# Fitting a minibinder to a Streptomyces anti-sigma factor antagonist

How can a small protein cover greasy side chains while accommodating the charges beside them? This site on an anti-sigma factor antagonist from Streptomyces poses that problem, mixing leucine, isoleucine and alanine with arginine, lysine and aspartate across helices and loops.

Target sequence: MTSLFHLCTACPHTHVSRDVRDGLTVVRIRGEVDIATAPEIQARLDEATRPTVPRVLIDLTDVDFMDCSGLRLLVRAERRVRERSGELRLLFHQPAIHKLLRAGGLAARFRTAAPPLERSP

Starting binder, 88 residues: SQTEYFIELIDVGYNLLKLAREAKLQGKLKEPNEEAKEYLKKFEEVAKKLNIDSKERERWLAKMKEALKKHIEVVFRKVFKEMIEAVQ

The binder meets the target through its first and fourth helices. Each variant makes substitutions in the binder and is compared with the current lead, initially the starting design. All structures and outcomes are computed predictions of the interface, untested by experiment.

## p.Phe6Asn and p.Arg21Ala

Phe6 rests on target Ala103, Gly104 and Leu106, while Arg21, further along helix 1, covers target Ile35 and Ala36. What happens when both shrink?

The modelled interface deteriorates sharply, and the binder can no longer be placed reliably. Lost nonpolar cover is a plausible cause, though either substitution could be responsible.

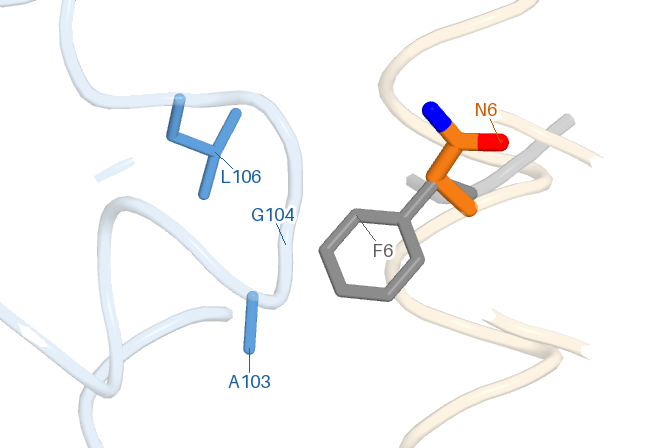
p.Phe6Asn beside target Ala103, Gly104 and Leu106, with the old side chain gray, the new one orange and target residues blue. These views use one predicted model apiece and draw its polar contacts as dashes; the text follows the consensus of the predictions, so the two can differ.

## p.Gly13Ser and p.Arg21Tyr

Gly13 only grazes target Cys68, and Arg21 lies against target Ile35 and Ala36. How do serine and tyrosine fare here?

The modelled interaction gets much stronger, making this variant the current lead. Ser13 packs against Cys68, and Tyr21 keeps arginine's partners. Binder Phe80 gains target Asp67 and Leu71, and binder Val87 gains target Ala103. Serine may fill a gap and the ring may suit its nonpolar neighbours, but their contributions cannot be separated.

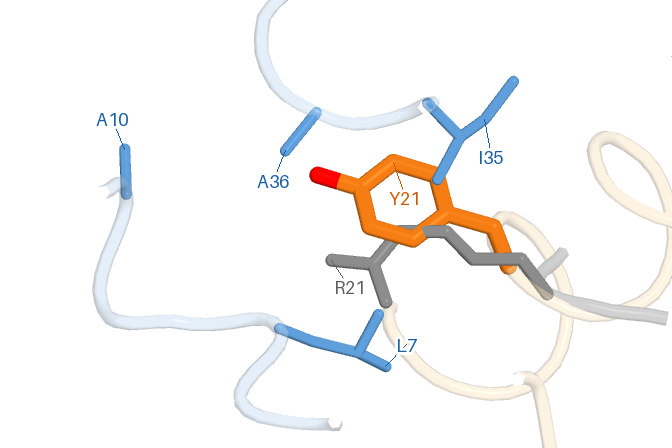
p.Arg21Tyr with target Leu7, Ala10, Ile35 and Ala36.

## p.Ile10Ala

Ile10 sits in helix 1 against target Leu71 and Arg72. Is a methyl group enough?

The substitution is predicted to be very harmful. Ala10 merely brushes target Cys68 and Leu71, and binder Phe80 trades Leu71 for target Leu100. Alanine probably leaves a hollow that neighbouring side chains cannot make good.

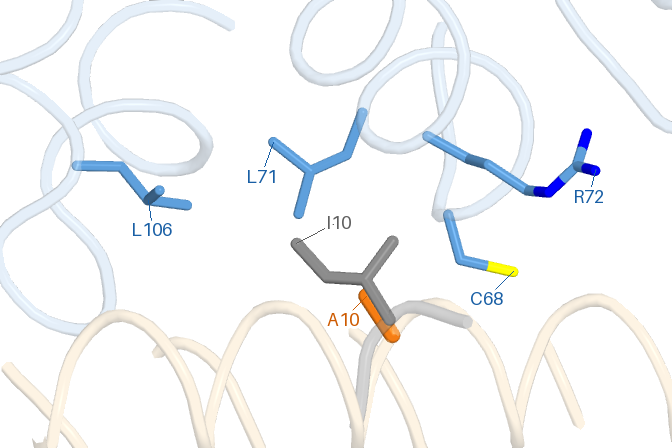
p.Ile10Ala with target Cys68, Leu71, Arg72 and Leu106.

## p.Ile84Phe and p.Val87Phe

In helix 4, Ile84 touches target Leu100 and Ala103. Val87 touches target Ala103 and Gly104, sharing a backbone hydrogen bond with the latter. What do two aromatic rings do here?

The modelled interface deteriorates greatly. Phe84 shifts to target Cys68 and Leu71, Phe87 keeps only the hydrogen bond, and binder Ser13 and Phe80 lose contacts. One or both rings may be too bulky.

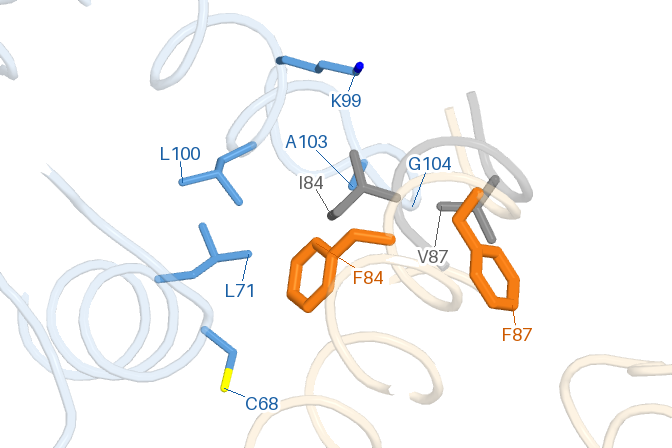
p.Ile84Phe and p.Val87Phe with target Cys68, Leu71, Leu100, Ala103 and Gly104.

## p.Thr3Leu and p.Ser13Trp

Thr3 hydrogen-bonds to the backbone of target Gly104 and touches target Arg109, while Ser13 meets target Cys68. How do larger, greasier residues compare?

The modelled interaction gets weaker. Leu3 packs against target Leu106 and Arg109 but has no hydroxyl for the hydrogen bond. Trp13 still meets Cys68, while several contacts near the binder's C-terminus vanish. The missing bond or crowding by tryptophan could be the cause.

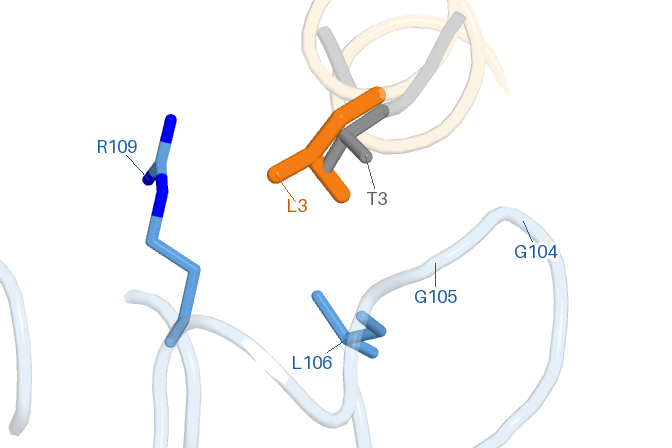
p.Thr3Leu with target Gly104, Gly105, Leu106 and Arg109.

## p.Leu17Phe and p.Ile84Phe

Leu17, in helix 1, leans on target Ile35, and Ile84 on target Leu100 and Ala103. What if this pair becomes aromatic?

The combination is predicted to be strongly harmful. Both keep their partners, and Phe84 adds target Leu71, but binder Ser13 and Phe80 lose the same contacts as in the earlier Phe84 variant. That repetition suggests crowding from position 84, without clearing Phe17.

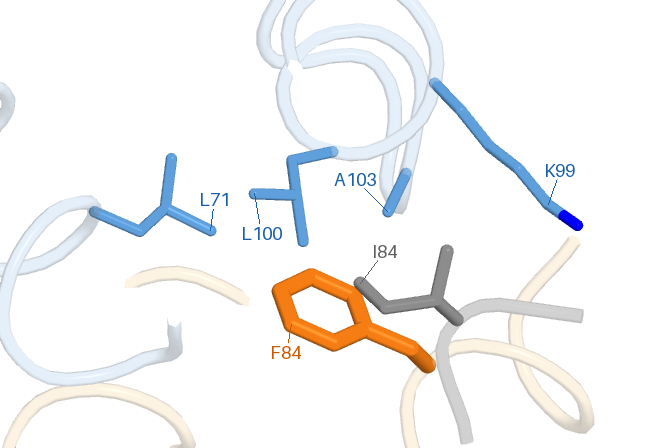
p.Ile84Phe with target Leu71, Lys99, Leu100 and Ala103.

## p.Lys18Leu and p.Ile72Val

Lys18, in helix 1, lies against target Ile35. Binder Ile72 sits in a loop with no lasting target contact. What follows from removing a charge and trimming the loop residue?

The modelled interaction gets far weaker. Leu18 still touches Ile35 and Val72 stays clear of the target, yet binder Ser13 loses target Cys68 and binder Gln88 loses its hydrogen bond to the backbone of target Lys99. The local contacts do not explain this.

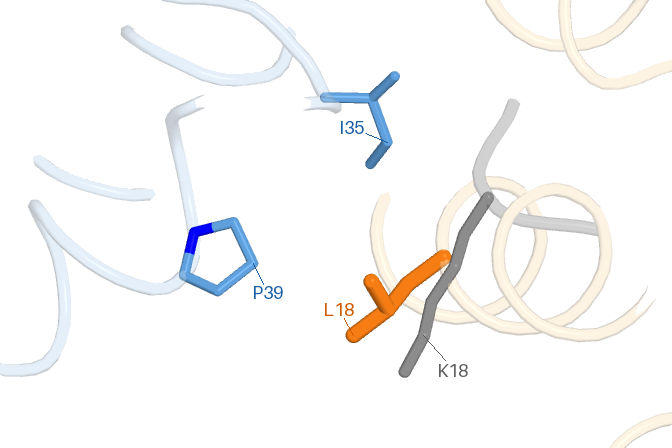
p.Lys18Leu with target Ile35 and Pro39.

## p.Leu25Val

Leu25 lies in helix 1 without a steady target partner. Does a shorter, branched side chain matter?

It is predicted to be harmless, though no gain, so the current lead stays. Val25 also makes no lasting contact, which probably explains the indifference.

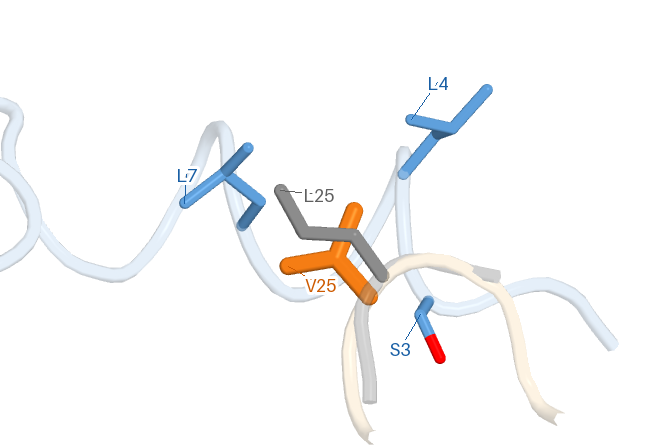
p.Leu25Val with target Ser3, Leu4 and Leu7.

## p.Phe6Leu and p.Glu73Arg

Phe6 spans target Ala103, Gly104 and Leu106, while Glu73, in helix 4, just skims target Ile35. How does leucine fare alongside a charge reversal?

The modelled interface deteriorates badly. Leu6 misses Ala103, Arg73 finds no stable partner, and binder Phe80, Ile84 and Val87 each lose a contact. Leucine may cover too little, although the new charge could also contribute.

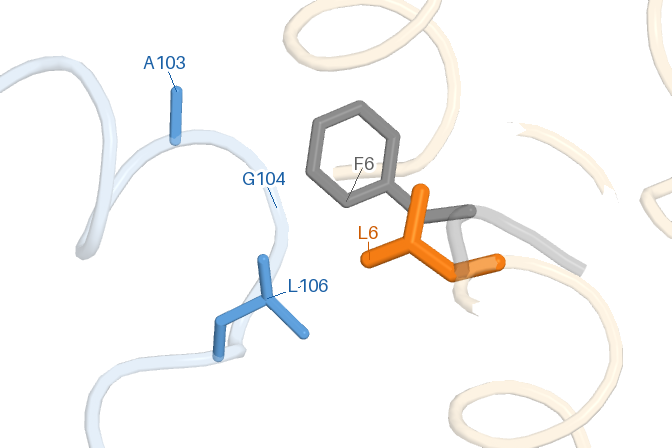
p.Phe6Leu with target Ala103, Gly104 and Leu106.

## p.Phe80Met

Phe80, in helix 4, packs against target Asp67, Cys68 and Leu71. Can flexible methionine do the same job?

The modelled interaction gets much weaker. Met80 retains only Cys68, and binder Ser13 and Val87 lose packing too. A broad, rigid ring seems to help seat both helices.

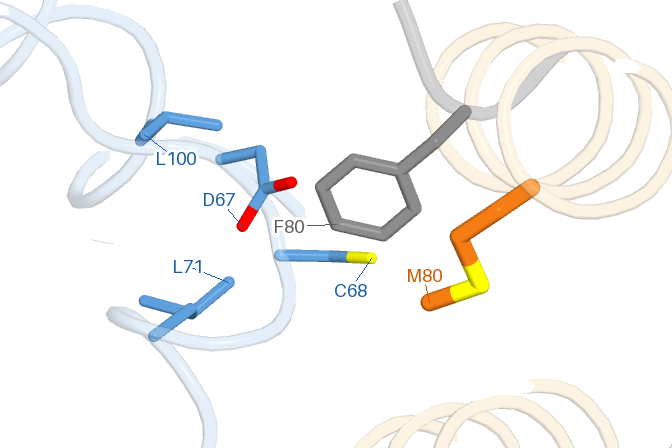
p.Phe80Met with target Asp67, Cys68, Leu71 and Leu100.

## p.Ile7Lys and p.Phe80Met

Ile7, in helix 1, touches target Val75 and Leu106, and Phe80 covers target Asp67, Cys68 and Leu71. What happens when lysine accompanies the methionine?

The pair is predicted to be severely harmful, with no dependable binding arrangement emerging. Met80 is already costly alone. A charge among nonpolar neighbours may add trouble, but Lys7 is not tested separately.

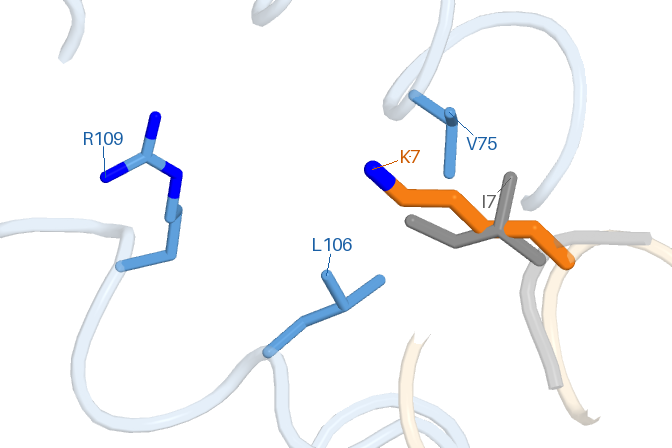
p.Ile7Lys with target Val75, Leu106 and Arg109.

## p.Phe6Val and p.Ile72Val

Phe6 lies across target Ala103, Gly104 and Leu106, while binder Ile72 has no steady partner. What does valine do at both positions?

The modelled interface deteriorates. Val6 loses Ala103, Val72 remains out of contact, and the salt bridge from binder Glu85 to target Lys99 disappears. Reduced cover at position 6 fits all its variants, although each carries a second substitution.

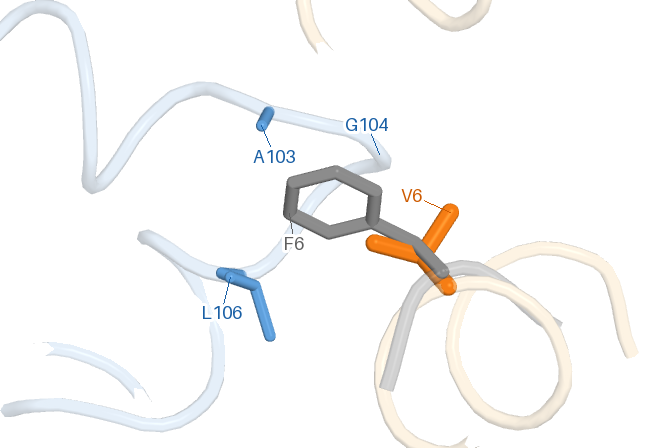
p.Phe6Val with target Ala103, Gly104 and Leu106.

## p.Glu85Asp

Glu85, in helix 4, forms a salt bridge with target Lys99. What does shortening it by one carbon do?

The modelled interaction is essentially unchanged, and the current lead keeps glutamate. Asp85 preserves the bridge, presumably because lysine is flexible enough to reach either acid.

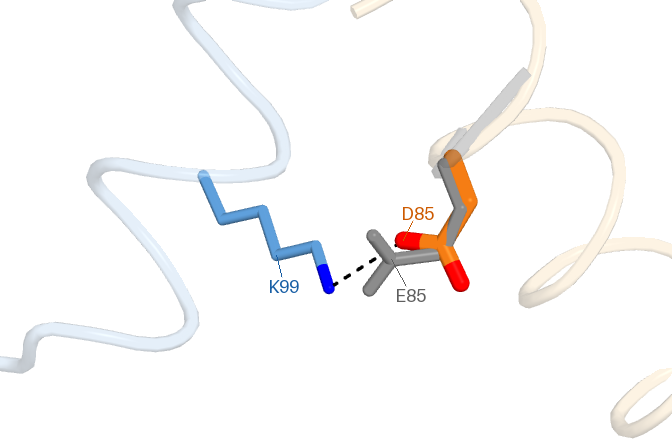
p.Glu85Asp with target Lys99.

## p.Ile10Asp

Ile10 packs against target Leu71 and Arg72. How does an acid fare beside that leucine and arginine?

Aspartate is predicted to be highly harmful. It touches only target Cys68 and makes no salt bridge with Arg72, while binder Phe80 and Val87 each lose a contact. Together with the alanine result, this suggests a need for nonpolar bulk.

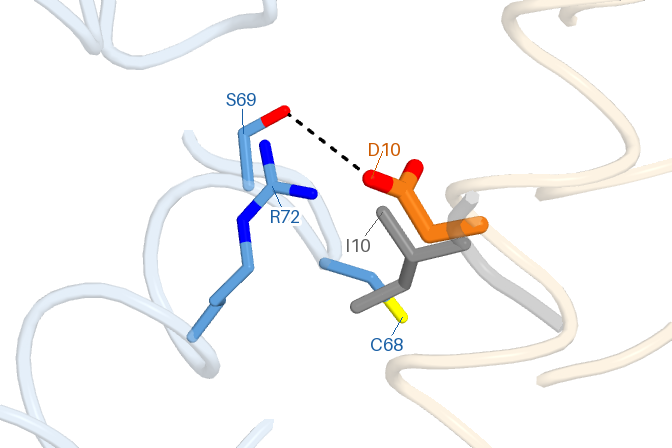
p.Ile10Asp with target Cys68, Ser69 and Arg72, the old binder superimposed on the new pose.

## p.Ile84Val

Ile84 rests on target Leu100 and Ala103. What does removing one carbon do?

The modelled interface improves, and this variant becomes the current lead. Val84 keeps both partners and adds target Lys99, against which binder Glu85 now also packs. A smaller side chain may let helix 4 settle closer, consistent with the setbacks in both Phe84 variants.

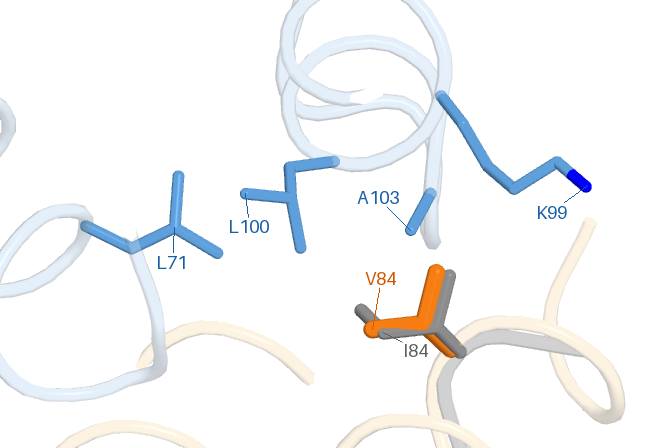
p.Ile84Val with target Leu71, Lys99, Leu100 and Ala103.

## p.Lys37Leu and p.Asp53Glu

Lys37, in helix 2, and Asp53, in a loop, have no steady target contacts. Does changing them register?

The pair is predicted to be harmless but brings no advantage, so it is not kept. Both new residues remain outside the interface, the likely reason so little changes.

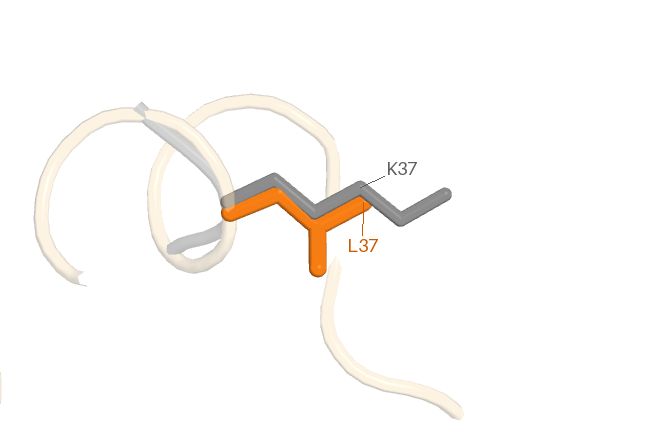
p.Lys37Leu, with no target residue near enough to draw.

## What the predictions favor

The best design carries p.Gly13Ser, p.Arg21Tyr and p.Ile84Val. Its interface is confidently modelled and predicted to be far better than the starting one.

Final sequence: SQTEYFIELIDVSYNLLKLAYEAKLQGKLKEPNEEAKEYLKKFEEVAKKLNIDSKERERWLAKMKEALKKHIEVVFRKVFKEMVEAVQ

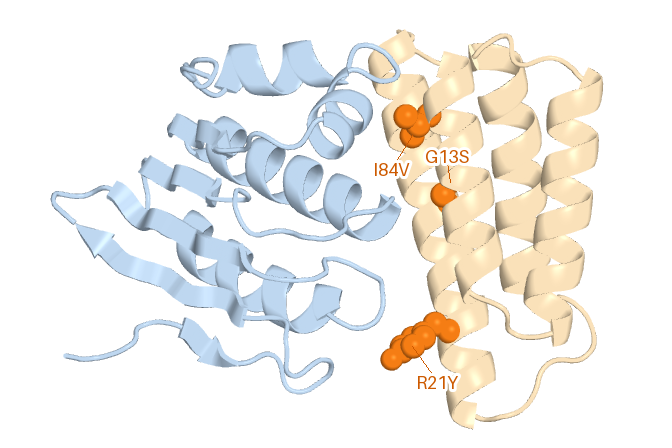
The final complex, with the target pale blue, the binder pale orange and the side chains changed from the start as orange spheres.

The predictions favor a closely fitted nonpolar core. Single substitutions give the clearest evidence: binder position 10 prefers isoleucine's bulk against target Leu71 and Arg72, position 80 an aromatic ring over target Asp67, Cys68 and Leu71, and position 84 a compact valine beside target Lys99, Leu100 and Ala103.

Paired substitutions more tentatively support binder Phe6 and Ile7 around target Leu106, and Ser13 at target Cys68 together with Tyr21 at target Ile35 and Ala36. Binder Tyr14, never varied, joins Leu17 and Lys18 in covering Ile35.

Polar contacts complete the modelled interface. Binder Thr3 and Val87 hydrogen-bond to the backbone of target Gly104, and either acid at binder position 85 can pair with target Lys99. Binder Glu4 and Arg77, both untested, form salt bridges with target Arg109 and Asp34 respectively.

The predictions argue against shrinking or charging binder position 10, replacing the ring at 80 with methionine and, less certainly, putting smaller residues at 6, a charge at 7 or a bulky ring at 84.